# Side-chain swaps in a minibinder against a Saccharopolyspora thioredoxin family protein

The starting design was a helical minibinder of 64 residues, modelled against a thioredoxin family protein from Saccharopolyspora sp. HNM0983.

Target sequence: MSAGRGPRKGAPVARIPEQLAERLGAARPGELTLLQLSSTFCAPCRHARVLLDDLARRTTGLRHVDVDLTHHPEWADALQVHSTPTTLVLDPAGAELLRVAGVPKRAALAEALRPHLPGAAAER

Starting binder: DKLIRRVFEKHKEAAKKKGISLSEFLKTNGKEIVKIMRENGANNDEDFFKFVRLYREYKKKQAQ

Predicted starting complex, target first:
């Protein structure tokens, strides 16, 4: 098992459309954002929302924002999203750290987030 | 394939009727986008993202 692969290549520049960035607002210092991309056509997105809301609520330094792409095909294009649900993990500056297609597996996502959260960073 | 291209062309027609570019139409006419898709039988996630792919190719041609 290659646990050292970690997050996908970190994007040096966030590709968040300006209108979407305004909707997200500024993250708190050290705060990661779980940006969930959903659509009207997406049956499993409700399950993903419940899971991600709960994870964020239980995790210091993590927020969840659910964004509906139904009315924004241009955002889906800009973000290079090919299916919903898709979850982007953004650092406090809005740069993408990793992404997960489909409903995330809670334990796997929590483990992938651990190196980027304030407490985990202090222990390293 | 043919369905989603037809849907894409209908969005271009709708933008033309409003006198605006397709890009502007898509940014500002979300309810009509959903209406057009549903009226033409494009009502699932896969169809939505096939539409997005056509839009991406359209933008590439506009940038050339």
């Amino acid at each position: 098992m290659s646990a050292g692969r970690g997050p996908r290549k970190g994007a040096p520049v966030a590709r968040i459309p300006e209108q979407l960035a305004e909707r997200l607002g500024a993250a708190r210092p050290g705060e990661l954002t779980l940006l969930q991309l959903s659509s009207t056509f997406c049956a499993p997105c409700r399950h993903a929302r419940v899971l991600l809301d709960d994870l964020a609520r239980r995790t210091t330094g993590l927020r969840h924002v659910d964004v509906d792409l139904t009315h924004h095909p241009e955002w889906a294009d800009a973000l290079q999203v090919h299916s919903t649900p898709t979850t982007l993990v953004l650092d406090p500056a809005g740069a993408e750290l990793l992404r997960v297609a489909g409903v995330p597996k809670r334990a796997a996502l929590a483990e992938a987030l651990r190196p980027h959260l304030p407490g985990a960073a202090a222990e390293r | 394939d043919k369905l989603i291209r037809r849907v894409f062309e209908k969005h271009k027609e709708a933008a033309k009727k409003k006198g605006i570019s397709l890009s502007e139409f898509l940014k500002t006419n979300g309810k009509e986008i959903v209406k057009i898709m549903r009226e033409n039988g494009a009502n699932n996630d896969e169809d939505f993202f096939k539409f997005v792919r056509l839009y991406r190719e359209y933008k590439k041609k506009q940038a050339q």

The binder met the target mainly through helix 4. Near the start of that helix, D45 hydrogen-bonded to target S39 and T84. Binder F48 lay against target F41, L69, T70 and P73, while binder F49 covered the target loop from V81 to T84. Farther along, binder F51, V52 and Y55 rested on the helical target patch of P73, E74, A76 and D77, and binder R56 and K59 formed salt bridges with D77. From helix 2, L26 and K27 reached target P73 and E74, respectively.

All structures here, and every verdict on whether a swap strengthened binding, weakened it or left it alone, came from computation rather than measurement. Each variant was built on and compared with the incumbent, the best design up to that point.

## K27R

Binder K27 in helix 2, which lay against target E74, became arginine. The swap was predicted to be harmless but no help, and the starting design remained the incumbent. R27 leaned on target Q19 instead, apparently trading one contact for another of similar worth.

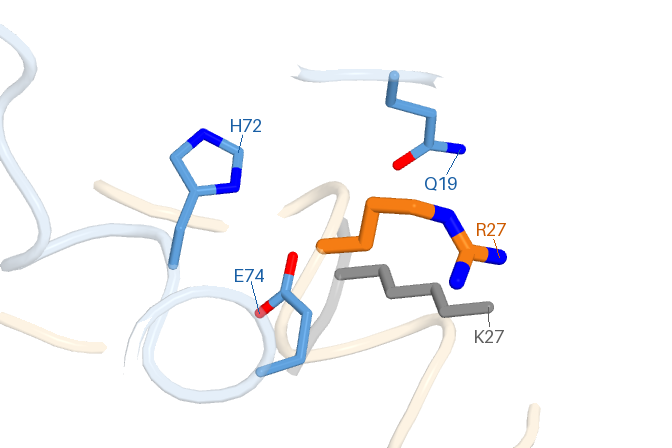
K27R beside target Q19, H72 and E74, with the old side chain in gray, the new one in orange and target residues in blue. Throughout, dashed lines are the polar contacts of just the one model drawn; the discussion ignores those that don't recur across predictions.

## N44M + Y55K

Binder loop residue N44 only grazed target F41, whereas Y55 in helix 4 rested on target E74 and D77. With methionine and lysine in their places, computed binding went down sharply. No reliable bound arrangement emerged. Lysine might seem suited to an acidic patch, but it lacks the broad packing face of tyrosine; that may have mattered, though neither swap was tested alone.

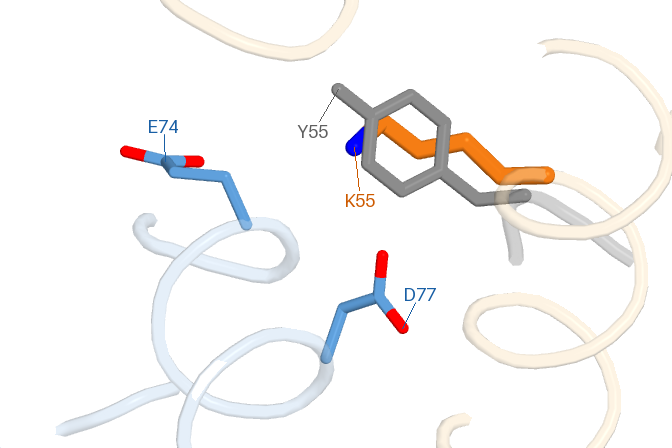
Y55K with target E74 and D77.

## L26K + Y55F

This variant put lysine at binder L26, which touched target P73, and removed the hydroxyl from Y55, which lay over target E74 and D77. It scored below the incumbent, and its placement on the target was uncertain. A charge beside the nonpolar proline ring or the loss of a polar group near the acids could each have been responsible.

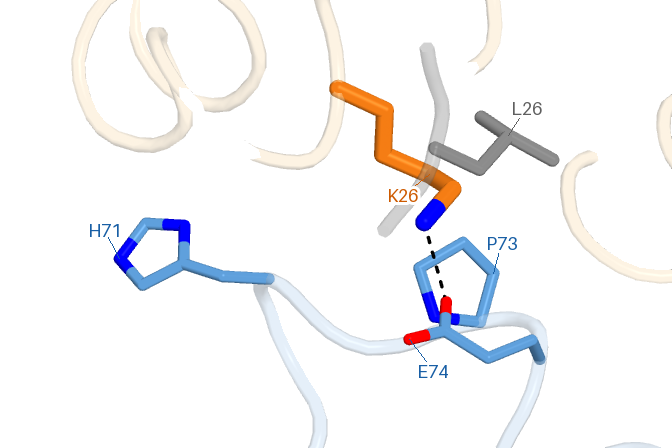
L26K with target H71, P73 and E74.

## N43F + Y55K

Phenylalanine replaced binder N43, a loop residue that brushed target F41, and lysine again replaced Y55 over target E74 and D77. The result was a large predicted loss, with no dependable model of the complex. Both variants carrying Y55K had fallen steeply, which cast suspicion on losing the ring without clearing the loop swaps.

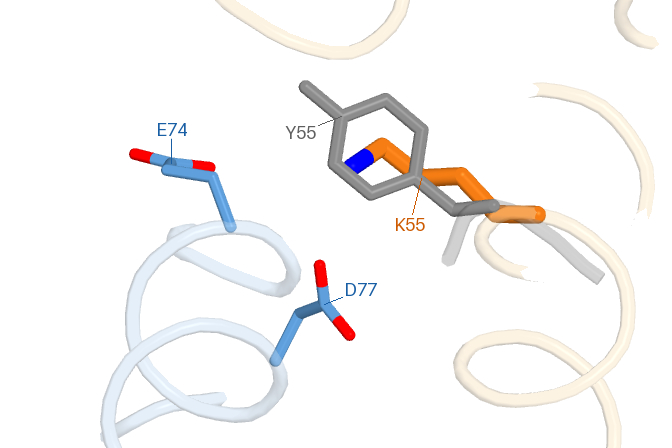
The Y55K swap of this pair, beside target E74 and D77.

## D45H + F49I

Binder D45, hydrogen-bonded to target S39 and T84, became histidine, and F49, spread across target V81 to T84, became isoleucine. Together the swaps were expected to hurt. The binder could not be placed with confidence. Histidine may have been a poor substitute for the carboxylate, or branched isoleucine for the flat ring.

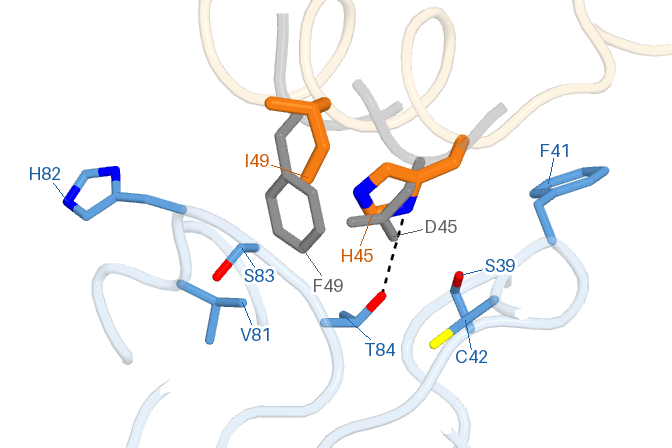
D45H + F49I with target S39, F41, C42 and V81 to T84.

## D45E

Glutamate lengthened binder D45, the hydrogen-bond partner of target S39 and T84, by one methylene. Computed binding went up, and this variant became the incumbent. E45 gave up the bond to S39, kept those to the side chain and backbone of T84, and added packing against target S83. The longer arm probably let the same acidic group sit more comfortably along this loop.

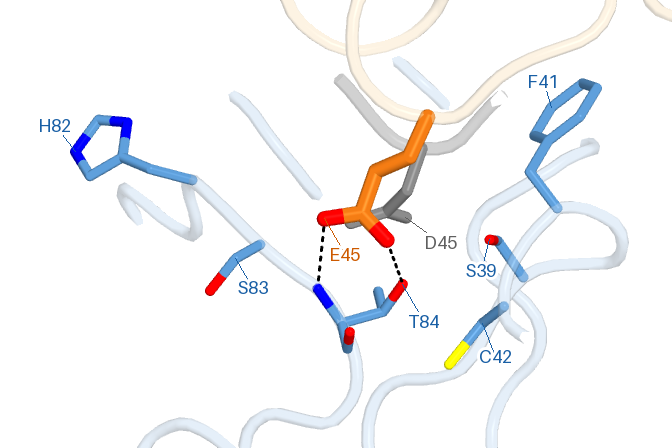
D45E with target S39, F41, C42, H82, S83 and T84.

## F8L + K61E

Binder F8 in helix 1 became leucine and K61 in helix 4 became glutamate; neither had been in steady contact with the target. The pair was predicted to be harmful. The new residues also stayed off the target, so contacts did not explain the result. Altered packing within the binder or a less positive overall charge might have contributed.

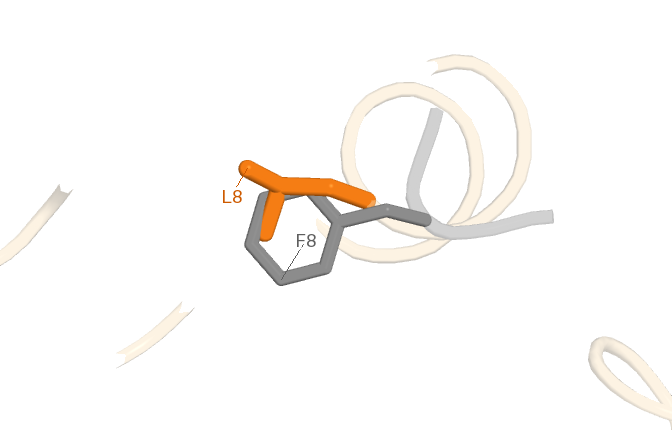
F8L, with no target residue near enough to draw.

## M37Y

Tyrosine replaced binder M37, a helix 3 residue with no lasting target contact. The variant scored below the incumbent. Y37 did not engage the target either, although binder F48 picked up target A76 and Y55 regained its packing on target D77. The cause was unclear, but added contacts plainly did not guarantee a better prediction.

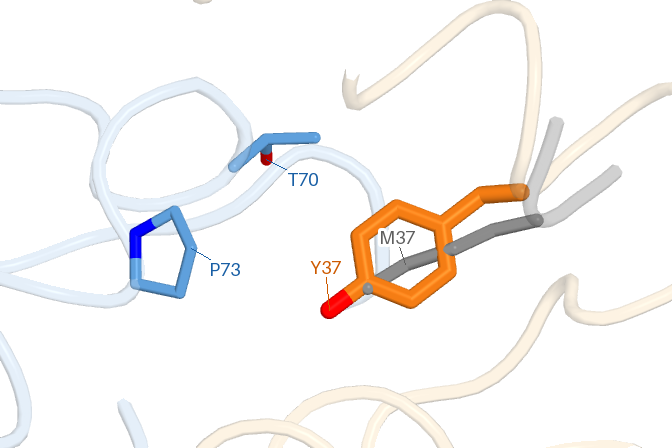
M37Y with target T70 and P73.

## G30Y + F49M

Binder G30 in helix 3, which just skimmed target H71, became tyrosine, while F49 on the target's V81 to T84 loop became methionine. Computed binding fell steeply, and no trustworthy bound structure was found. A bulky ring may not have fitted where glycine sat, and flexible methionine may have covered the loop less well than phenylalanine. The two effects could not be separated.

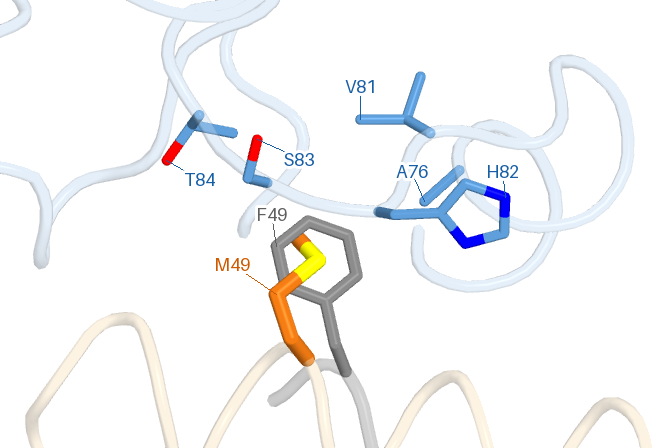
F49M with target A76 and V81 to T84.

## K27H

Binder K27, lying against target E74, was changed to histidine this time. A predicted loss followed. Yet H27 touched target Q19 and hydrogen-bonded to E74, and a backbone hydrogen bond appeared between binder G30 and target H71. Since arginine had been tolerated and histidine is mostly neutral, a positive charge near E74 may have been worth more than these bonds.

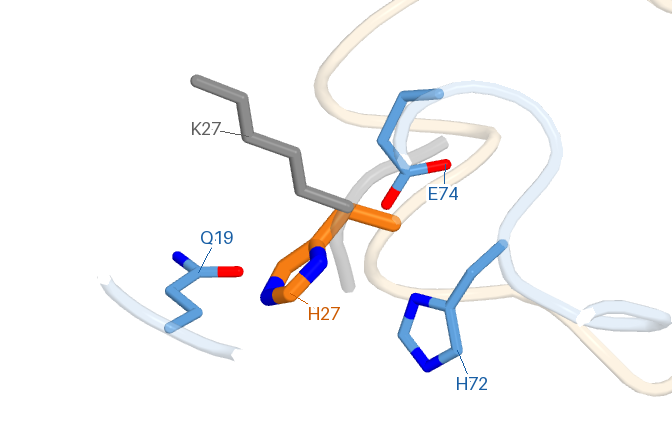
K27H with target Q19, H72 and E74.

## L3M + K59R

Methionine replaced binder L3, which sat in helix 1 without steady target contact, and arginine replaced K59, a salt-bridge partner of target D77. This was a predicted gain, and both swaps joined D45E in the incumbent. R59 kept the salt bridge, binder Y55 again packed against D77, and M3 stayed off the target. Arginine's broad guanidinium group pairs well with a carboxylate, which offered one explanation, but an effect of M3 on the fold could not be excluded.

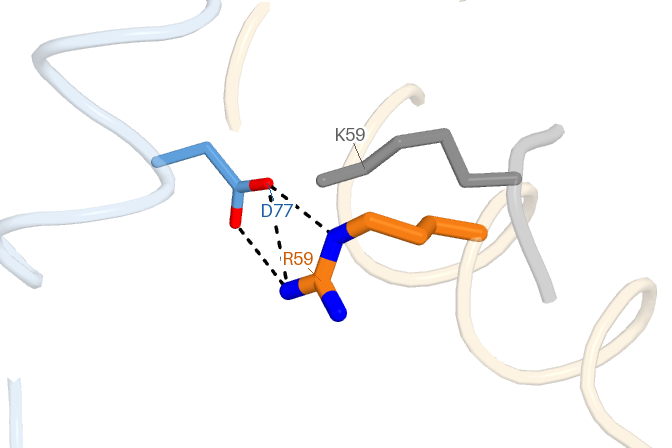
K59R with target D77.

## F48H

Binder F48, nestled among target F41, L69, T70 and P73, became histidine. The variant scored far below the incumbent and had no convincing position on the target. This largely nonpolar patch probably needed a hydrophobic ring, and burying a smaller, polar one would cost it favorable contacts with water.

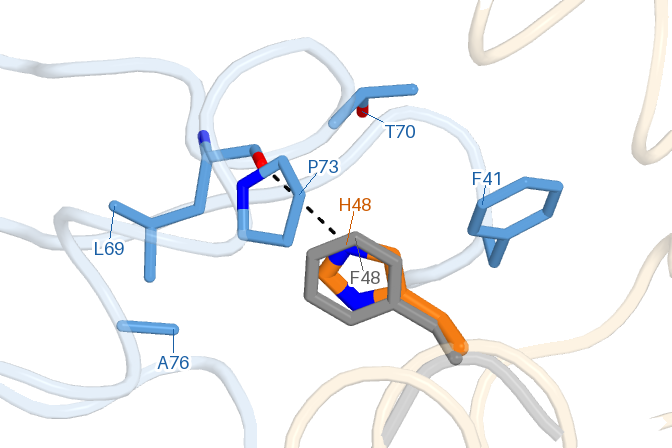
F48H with target F41, L69, T70, P73 and A76.

## N43I

Isoleucine took the place of binder N43, at the fringe of target F41. The swap was expected to hurt. I43 still only grazed F41, so the extra hydrophobic surface bought no real packing. Asparagine may have suited the shape of the binder loop better.

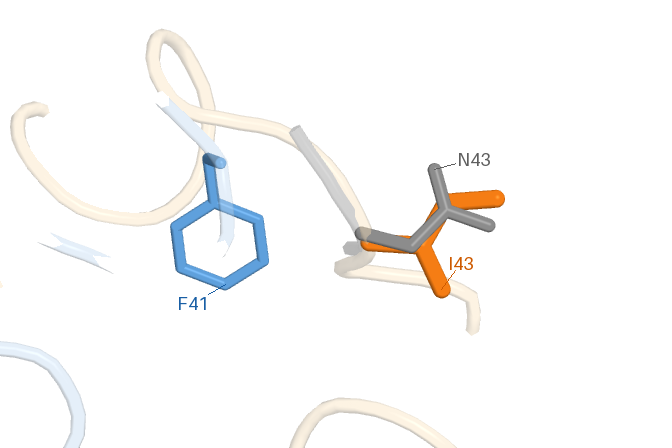
N43I with target F41.

## F49Y

This swap added a hydroxyl to binder F49, the ring covering target V81, H82, S83 and T84. The predicted loss was large. Y49 touched the same residues, so the contacts alone gave no reason. Possibly the hydroxyl was crowded, or was shielded from water without a hydrogen-bond partner.

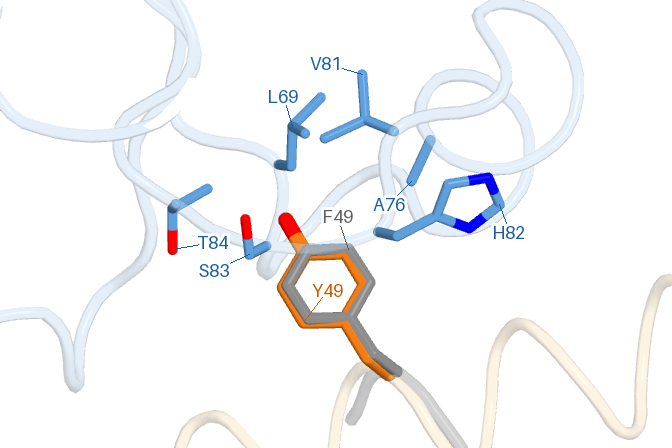
F49Y with target L69, A76 and V81 to T84.

## N43A

Binder N43, in glancing contact with target F41, was trimmed to alanine. Computed binding went down. A43 kept the same faint contact. With both a small and a larger nonpolar residue disfavored, the likelier cause was the loss of asparagine itself, whose polar amide and backbone preferences often stabilize turns.

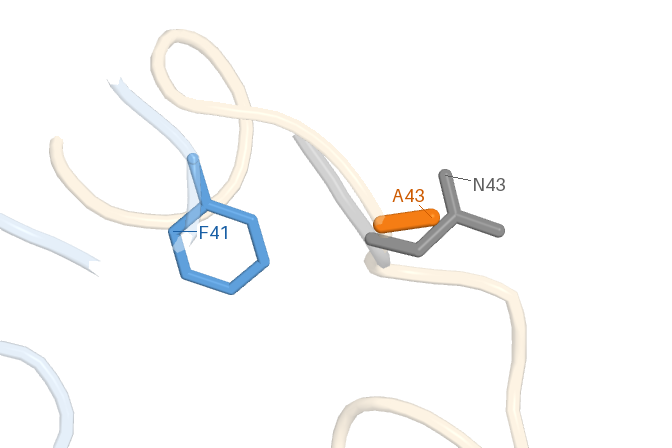
N43A with target F41.

## I33W

Binder I33 in helix 3, resting on target P73, was enlarged to tryptophan. The variant scored about level with the incumbent and was not carried forward. W33 still lay on P73, and binder F48 additionally reached target A76. The site seemed to have room for more bulk without rewarding it.

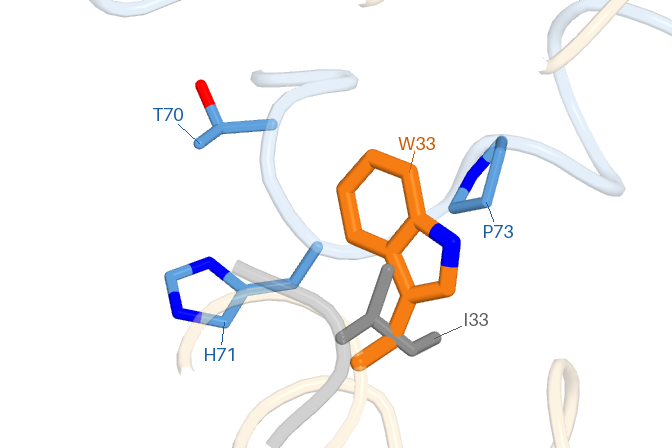
I33W with target T70, H71 and P73.

## The final design: L3M + D45E + K59R

The best design overall carried L3M + D45E + K59R. It scored far above the starting design, and its interface was predicted with confidence.

Final binder: DKMIRRVFEKHKEAAKKKGISLSEFLKTNGKEIVKIMRENGANNEEDFFKFVRLYREYRKKQAQ

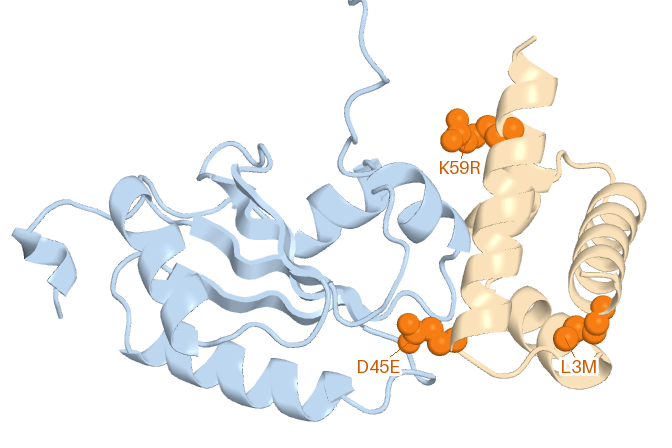
The whole final complex, with the target in pale blue, the binder in pale orange and the side chains changed by L3M + D45E + K59R as orange spheres.

## What this target wants from a binder

The predictions favored a helix with a hydrophobic middle and charged contacts at either end. At one end, binder position 45 did better with glutamate than aspartate for hydrogen bonding to target T84. In the middle, phenylalanine was preferred at binder 48, against target F41, L69, T70 and P73, and at binder 49, against target V81 to T84. At the other end, the best model kept binder Y55 over target E74 and D77 and a positive residue at 59 paired with D77. Evidence for that tyrosine, and for arginine over lysine at 59, came only from paired swaps.

Around this core, binder I33, F51 and V52 gathered on target P73, and binder V34 met target T70 and H71. Of these, only position 33 was varied, and it tolerated tryptophan. Binder position 27 did about equally well with lysine or arginine, and less well with histidine.

The predictions argued most clearly against making the binder's rings at 48 and 49 more polar, even by a single hydroxyl at 49. They also disfavored the variants with lysine at 55 and nonpolar replacements for N43. Swaps at positions without target contact were not automatically safe, and new contacts alone were no sign of stronger computed binding.